Researcher: The binder covers a helix and the loop that follows it on a thioredoxin family protein from Deinococcus. It is an antibody Fv, numbered sequentially along each chain.

Target: MPVTRLEICTEHLSIEVREALLDAVWNALRISPGMVTADGNVELALAQCDPDIRPEDAPLVRVDGQEFRNVTPERLVTLMKRWSR

Starting design: VH: EVQLVESGGGLVQPGGSLRLSCAASGFLFTYKAMNWVRQAPGKGLEWVGEIGTLGNDYTTHYAESVKGRFTISRDDSKNSLYLQMNSLKTEDTAVYYCARPEIGIVGGSWGLYLMDPWGQGTTVTVSS VL: DIVMTQTPLSLSVTPGQPASISCKSSQSLLRGENKNVLNWVLQKPGQSPQRLIYEASKRASGVPDRFSGSGSGTDFTLKISRVEAEDVGVYYCMQEAQPPTFGQGTKLEIK

Computed backbone of the complex, before any changes:
Amino acid sequence: MPVTRLEICTEHLSIEVREALLDAVWNALRISPGMVTADGNVELALAQCDPDIRPEDAPLVRVDGQEFRNVTPERLVTLMKRWSR
Amino acid sequence: EVQLVESGGGLVQPGGSLRLSCAASGFLFTYKAMNWVRQAPGKGLEWVGEIGTLGNDYTTHYAESVKGRFTISRDDSKNSLYLQMNSLKTEDTAVYYCARPEIGIVGGSWGLYLMDPWGQGTTVTVSS
Amino acid sequence: DIVMTQTPLSLSVTPGQPASISCKSSQSLLRGENKNVLNWVLQKPGQSPQRLIYEASKRASGVPDRFSGSGSGTDFTLKISRVEAEDVGVYYCMQEAQPPTFGQGTKLEIK
């Protein structure tokens, strides 16, 4: 299976929100940016994605290129349940 | 400034109970999974357990040595973490620390987790 | 659980001499290319633990460059190039690839 890429886009994120999102991933998957899960299935990236992202649409998260807008830490946990049983 | 302050330690007889508290400040407590770690006199560090956040339903995990006897809880409105210790044994004698994971930023790179900071600890003595 | 095994458990070192501490994990701590979820902490006498090394080889802020970490997968090493009196304490490796576990600790003393 190819590695699924979970990408957190940094546009318009306060430091606090960025850390909350990264904490959510760490708590669920035990990875930080640049890491791959122990089973090799999910890679986390933290990057600038698109300079045209509007503040009202942040946080933006991509899963293998599919975009999810307004991803709160709580929504990110729900999204990650596809990989955390 | 990030601070963690443990309290509630004391002398208790075997079979007794004690409740420890950890007061947190200087960070967004509600988004952090929190941990308890202990150190018996003259011994090494031992992880006791963790509690997640509201987003993962405050799920807890425990070391086998304390499972069924200890309960971790948190109150996000008070920025407080708790450890309820029941059926205490002499081997539970230790200094108890709360700790949070922290994301490190080095040279503009993100994504390095350490357990930091550590509090000063609170001492539990279980003795007849 | 991932078991962390440190050797030696005690070191007695003449000031100015090097020291080396080994840590072995029961499972690989490697998470992606050259990323290992292995930390080193120091507990000085009478103090709480403090961070030294993260990701096996990266020094935490304020840690002198005489401290270095190396290794990958299951085998890791902490080195002190020239031991100083202030380095006295107990050194622990710890993993965070799962709920945290610690090595037994290595007590460093000055001869």

Modeller: Every structure and outcome here comes from computational prediction rather than measurement. Each round is compared with the parent, the best design so far.

Researcher: Is the heavy-chain G111→K/Y113→E variant worse at binding than the parent?

Modeller: Yes, it is predicted to be far worse. Heavy-chain Y113 lies against target W26 and hydrogen-bonds to D23 and the backbone of L22 and D23, while heavy-chain G111 grazes target S32. The variant has no reliable pose. Replacing the ring with a negative charge beside an aspartate plausibly hurts, though the lysine may contribute.

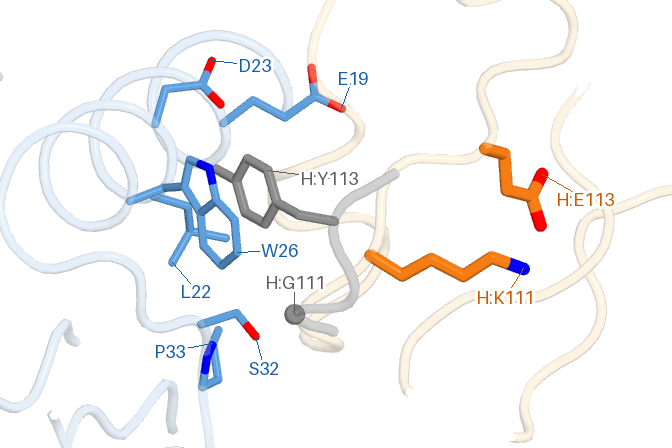
Heavy-chain G111→K/Y113→E is overlaid on the parent's pose near target D23, W26 and S32, with old side chains gray, new ones orange and target residues blue. Dashes in these pictures mark polar contacts in a single prediction; the text goes by what most predictions agree on, which may be fewer bonds.

Researcher: Were the binder to carry heavy-chain T53→N/light-chain R31→I, how would it fare?

Modeller: Likely far worse than the parent. Light-chain R31 rests on target M35 and A38, whereas heavy-chain T53 only brushes target N27. The new contacts are uncertain. Isoleucine may lack arginine's reach along the loop, but the two effects cannot be separated.

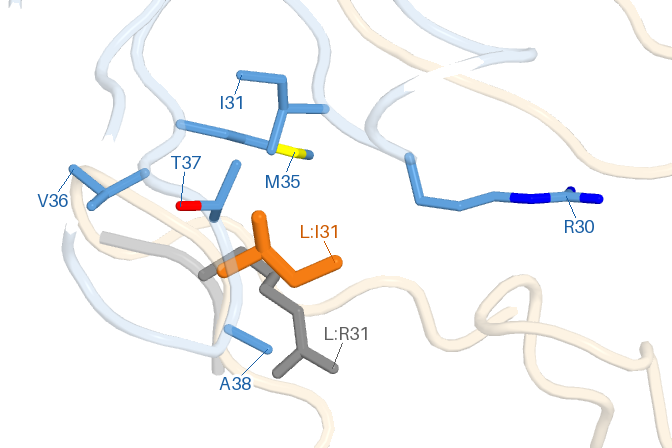
Light-chain R31→I is overlaid on the parent's pose beside target M35, V36 and A38.

Researcher: Does heavy-chain L28→S strengthen the binder's hold?

Modeller: No, predicted binding gets weaker. This CDR-H1 leucine sits against target E16. The variant cannot be placed confidently, but a small polar serine probably covers less of the glutamate's carbon chain.

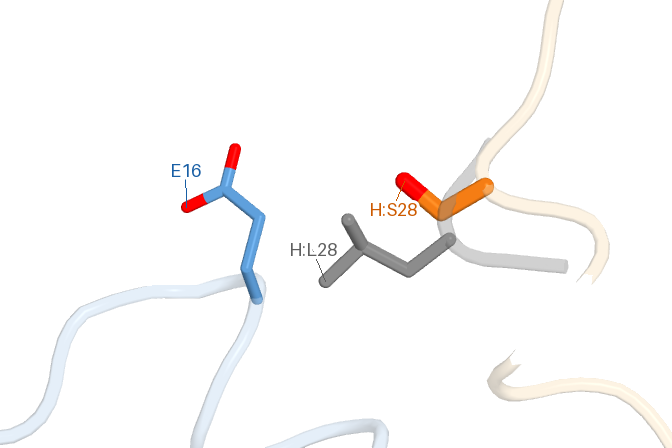
Heavy-chain L28→S is shown with target E16.

Researcher: Is heavy-chain L28→A worse than the parent?

Modeller: Yes, it is predicted to be worse, again without a dependable pose. Alanine is nonpolar, so the shared problem beside target E16 seems to be lost side-chain size rather than polarity.

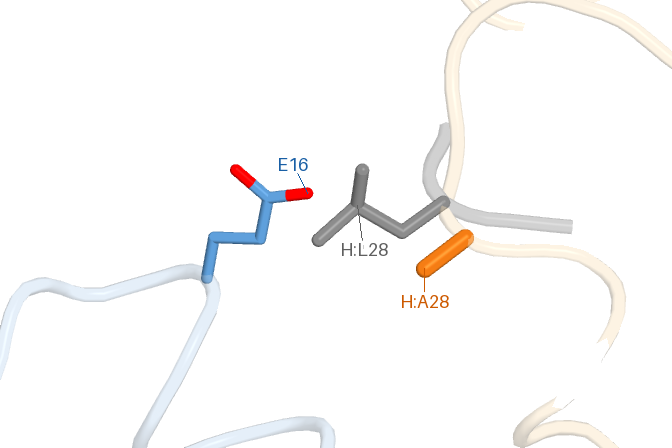
Heavy-chain L28→A is shown with target E16.

Researcher: How would the binder fare with light-chain G32→V/P99→D?

Modeller: Likely far worse. The glycine in CDR-L1 skims target V36, and the proline in CDR-L3 skims target R30. Such light contacts explain little, and the variant's pose is unresolved. Glycine and proline both shape backbones, so either replacement could distort a loop.

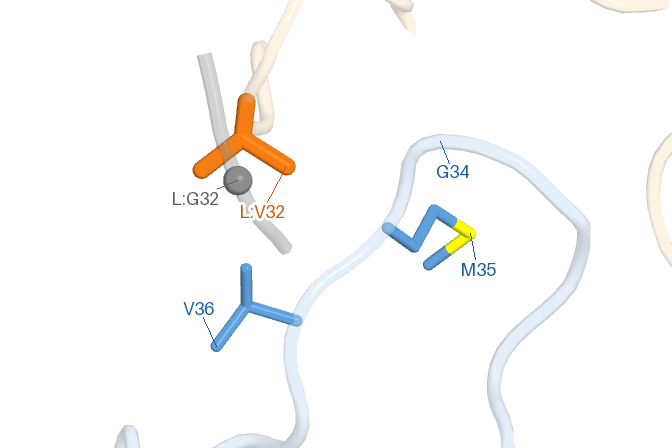
Light-chain G32→V appears beside target G34, M35 and V36.

Researcher: Does heavy-chain N56→M strengthen binding?

Modeller: No, predicted binding stays roughly where it was. The CDR-H2 asparagine grazes target V77, while methionine settles against target N27, and heavy-chain I103 gains contact with target W26. The added packing brings no clear benefit, so the parent stays.

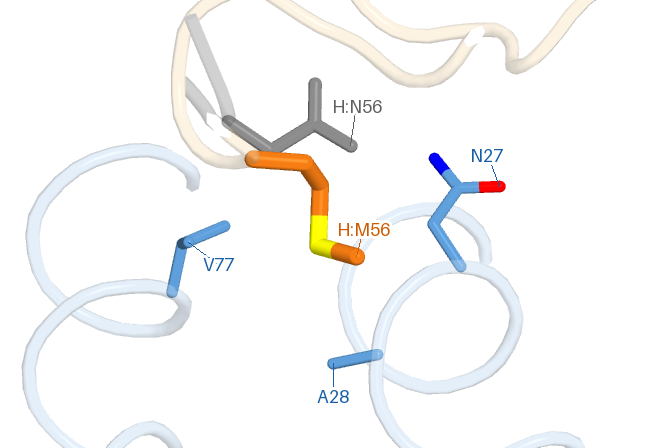
Heavy-chain N56→M appears with target N27, A28 and V77.

Researcher: Is the heavy-chain G52→I variant worse at binding?

Modeller: No, it is predicted to be far better, and it becomes the parent. Glycine makes no steady contact, whereas isoleucine reaches from CDR-H2 to pack against target N27. Heavy-chain P101 also meets target W26, although heavy-chain L28 loses target E16. The branched side chain probably fills an empty space against the helix.

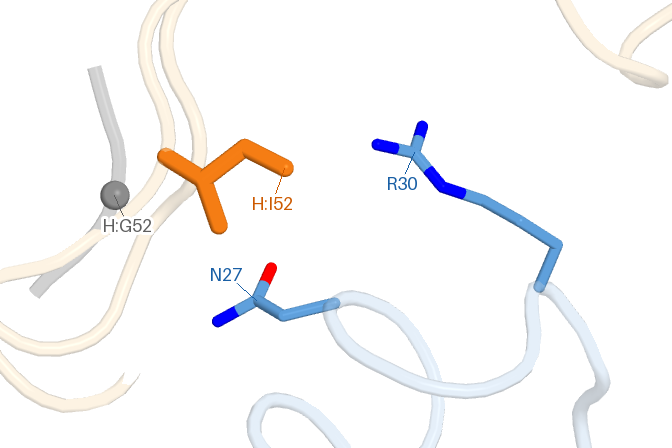
Heavy-chain G52→I is shown near target N27 and R30.

Researcher: Were this parent to carry heavy-chain T53→F/light-chain E55→R, how would it fare?

Modeller: Likely far worse. Phenylalanine, like threonine, only brushes target N27. Arginine trades glutamate's faint contact with target M35 for a hydrogen bond to the P33 backbone. Other contacts form too, including heavy-chain L54 on target N27 and A28, but heavy-chain Y31 loses target A20 and N27, and heavy-chain P101 loses target W26. Those losses along the helix may outweigh the gains.

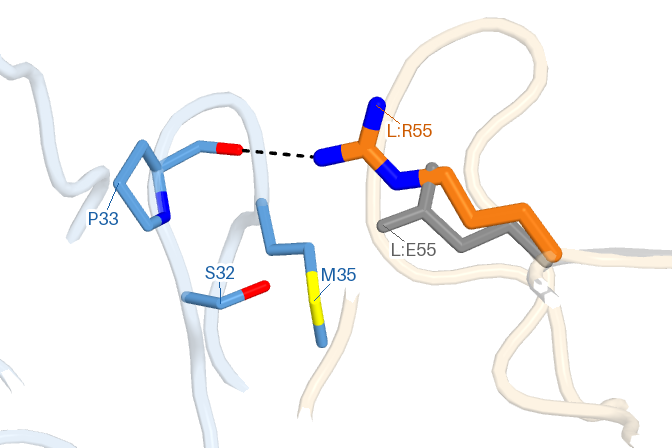
Light-chain E55→R is shown with target S32, P33 and M35.

Researcher: Does heavy-chain L112→I/L114→F tighten the hold?

Modeller: No, modelled binding is about the same, and the parent stays. In CDR-H3, position 112 gives up its packing against target W26, while 114 has no steady contact with either side chain. That suggests the leucine's contact with W26 is dispensable.

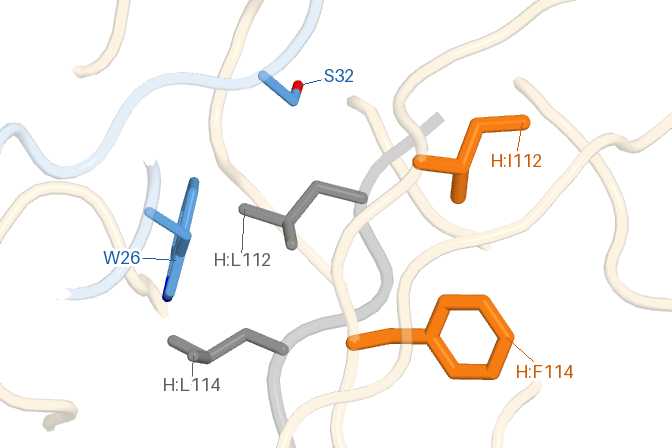
Heavy-chain L112→I/L114→F appears with target W26 and S32.

Researcher: Is heavy-chain W110→Y/L112→M worse than the parent?

Modeller: No, it is predicted to be better, and both mutations carry forward. Tyrosine keeps tryptophan's contacts with target R18, L22, P33 and L46, adding packing and a hydrogen bond to E19. Methionine leaves target W26 and skims S32 and M35. Heavy-chain G111 and Y113 gain contacts with target S32, although heavy-chain I103 loses target L22 and heavy-chain E102 nears the like-charged target E19. A ring with a hydroxyl plausibly suits this partly polar patch, but tyrosine's share is not isolated.

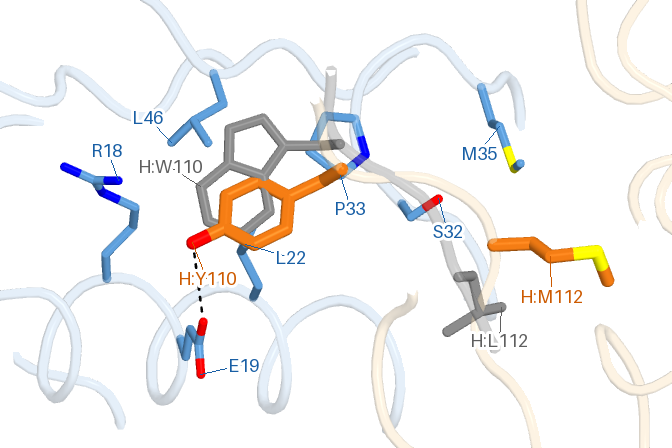
Heavy-chain W110→Y/L112→M is shown with target R18, E19, L22, S32, P33, M35 and L46.

Researcher: How would heavy-chain P101→L/light-chain K35→N fare?

Modeller: Likely far worse. Proline packs against target W26, whereas leucine only grazes W26 and N27. Lysine spans target G34 and M35, but the shorter asparagine keeps only M35. Heavy-chain Y31, K32 and Y113 also lose contacts, suggesting that the pair unsettles the wider fit.

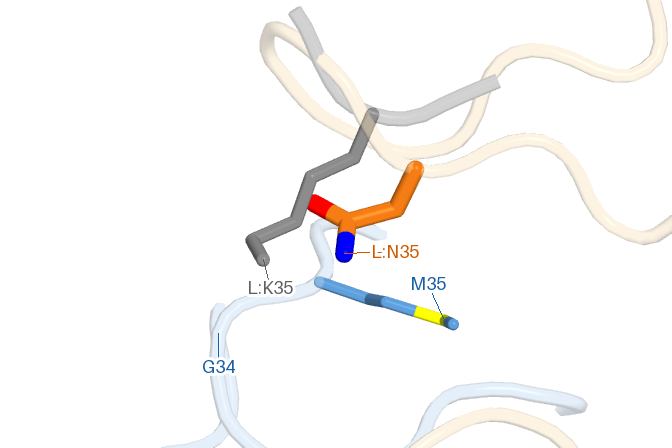
Light-chain K35→N appears beside target G34 and M35.

Researcher: Does heavy-chain K32→I/light-chain A97→E strengthen binding?

Modeller: No, predicted binding gets much weaker, with no trustworthy pose. Heavy-chain K32 packs against target D23 and forms a salt bridge that isoleucine cannot make. Light-chain A97 just reaches target R30, and any attraction glutamate offers there fails to rescue the pair.

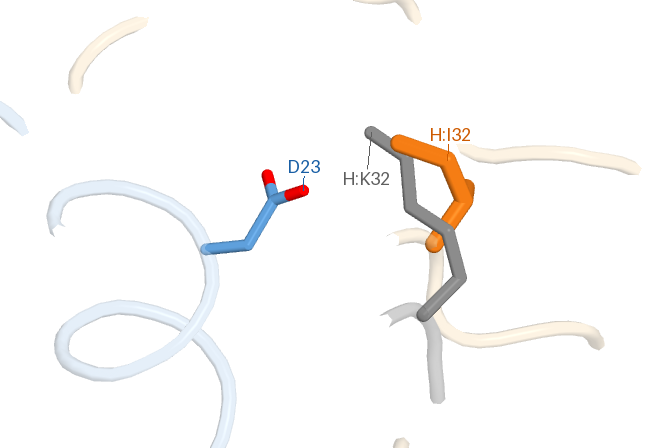
Heavy-chain K32→I is overlaid on the parent's pose beside target D23.

Researcher: Is heavy-chain E50→D/G111→A worse at binding?

Modeller: Yes, it is predicted to be worse. Aspartate keeps glutamate's salt bridge to target R30, but alanine loses glycine's backbone hydrogen bond to target S32. Even a methyl group may disturb this part of CDR-H3, though the shorter acid could also cost something.

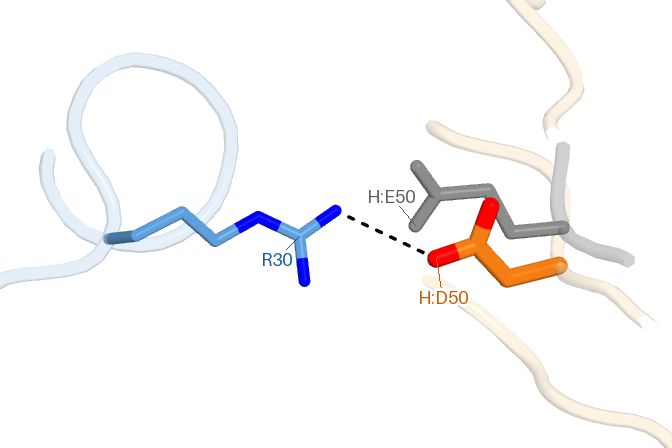
Heavy-chain E50→D is shown with target R30.

Researcher: Were the binder to carry heavy-chain E102→G/Y113→M, how would it fare?

Modeller: Likely worse. Glycine removes a negative charge near target E19, but methionine keeps none of tyrosine's hydrogen bonds or packing. Heavy-chain Y110 also loses target E19, and heavy-chain G111 loses target S32. Any relief from repulsion seems too small to compensate, even with heavy-chain M112 and light-chain E55 picking up contacts.

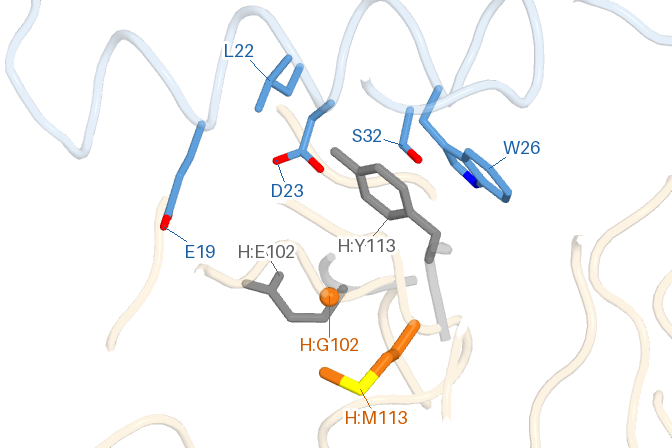
Heavy-chain E102→G/Y113→M appears with target E19, L22, D23, W26 and S32.

Researcher: Does heavy-chain M112→G/light-chain E96→L strengthen the hold?

Modeller: Yes, it strengthens predicted binding, and both mutations join the parent. Glycine, like methionine, skims target S32 and M35. Leucine brushes target W26, as glutamate does, and now R30 too. Heavy-chain I103 regains target L22, while heavy-chain Y113 loses its packing against target D23. These small shifts do not clearly explain the gain. A nonpolar neighbour may suit the tryptophan, or glycine may relax CDR-H3.

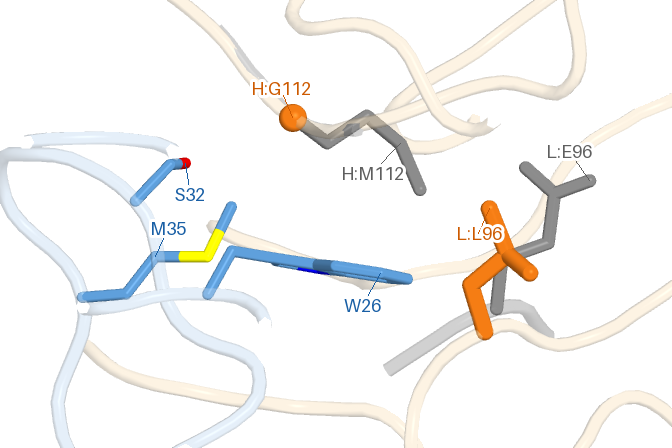
Heavy-chain M112→G/light-chain E96→L is shown with target W26, S32 and M35.

Researcher: Is heavy-chain I103→V/G111→S worse than this parent?

Modeller: Yes, it is predicted to be worse. Valine meets target E19 in place of isoleucine's hydrophobic partner L22, and serine loses glycine's backbone hydrogen bond to target S32. Heavy-chain G112 bonds to S32 instead, and light-chain V37 and L96 replace heavy-chain P101 against target W26. This rearranged fit seems poorer, though either mutation could be responsible.

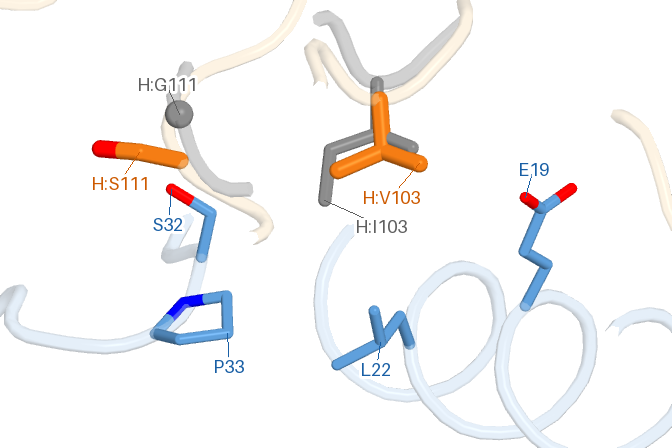
Heavy-chain I103→V/G111→S appears with target E19, L22, S32 and P33.

Researcher: How would heavy-chain T53→N/Y113→N fare?

Modeller: Likely far worse. Position 53 still grazes target N27. Asparagine at 113 loses tyrosine's hydrogen bonds and only brushes target W26, while heavy-chain Y110 loses target E19. The missing ring is a plausible cause, but T53→N appears in another poor variant and may share the blame.

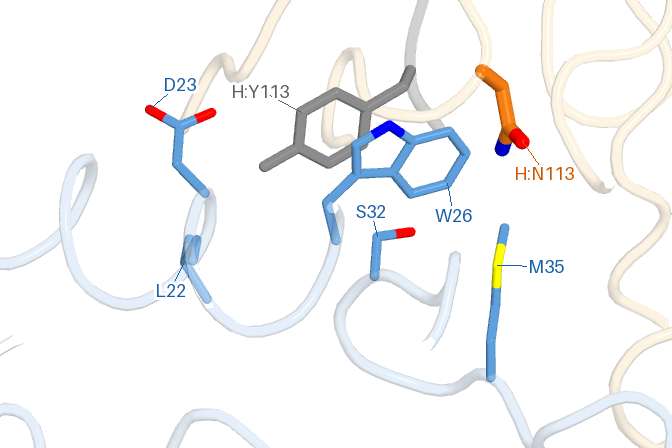
Heavy-chain Y113→N is shown with target L22, D23, W26 and S32.

Researcher: Which design comes out best overall?

Modeller: The one carrying heavy-chain G52→I/W110→Y/L112→G and light-chain E96→L. It has a confidently modelled interface and is predicted to bind far better than the start.

Final design: VH: EVQLVESGGGLVQPGGSLRLSCAASGFLFTYKAMNWVRQAPGKGLEWVGEIITLGNDYTTHYAESVKGRFTISRDDSKNSLYLQMNSLKTEDTAVYYCARPEIGIVGGSYGGYLMDPWGQGTTVTVSS VL: DIVMTQTPLSLSVTPGQPASISCKSSQSLLRGENKNVLNWVLQKPGQSPQRLIYEASKRASGVPDRFSGSGSGTDFTLKISRVEAEDVGVYYCMQLAQPPTFGQGTKLEIK

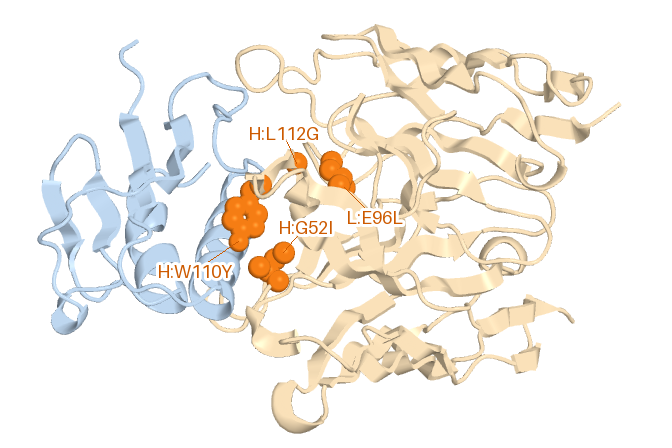
The whole final complex shows the target in pale blue and the binder in pale orange, with side chains that differ from the start as orange spheres.

Researcher: What does this target want from a binder?

Modeller: The predictions favor close packing along the helix. The clearest evidence, from single mutations, supports sizeable aliphatic side chains: heavy-chain I52 against target N27 and heavy-chain L28 against target E16.

The rest comes from paired mutations and modelled contacts. Tyrosines at heavy-chain 110 and 113 combine ring packing with hydrogen bonds to target E19 and D23, respectively. Heavy-chain K32 and E50 supply opposite charges for target D23 and R30, while heavy-chain P101 and I103 offer nonpolar surfaces to target W26 and L22. The long light-chain R31 and K35 cover the target loop around M35, and heavy-chain G112 is favored together with light-chain L96.

The predictions argue against shrinking heavy-chain L28, replacing heavy-chain Y113, or adding a side chain at heavy-chain G111, whose backbone meets target S32. They also discourage gaining new contacts at the expense of those that heavy-chain Y31 and P101 make along the helix.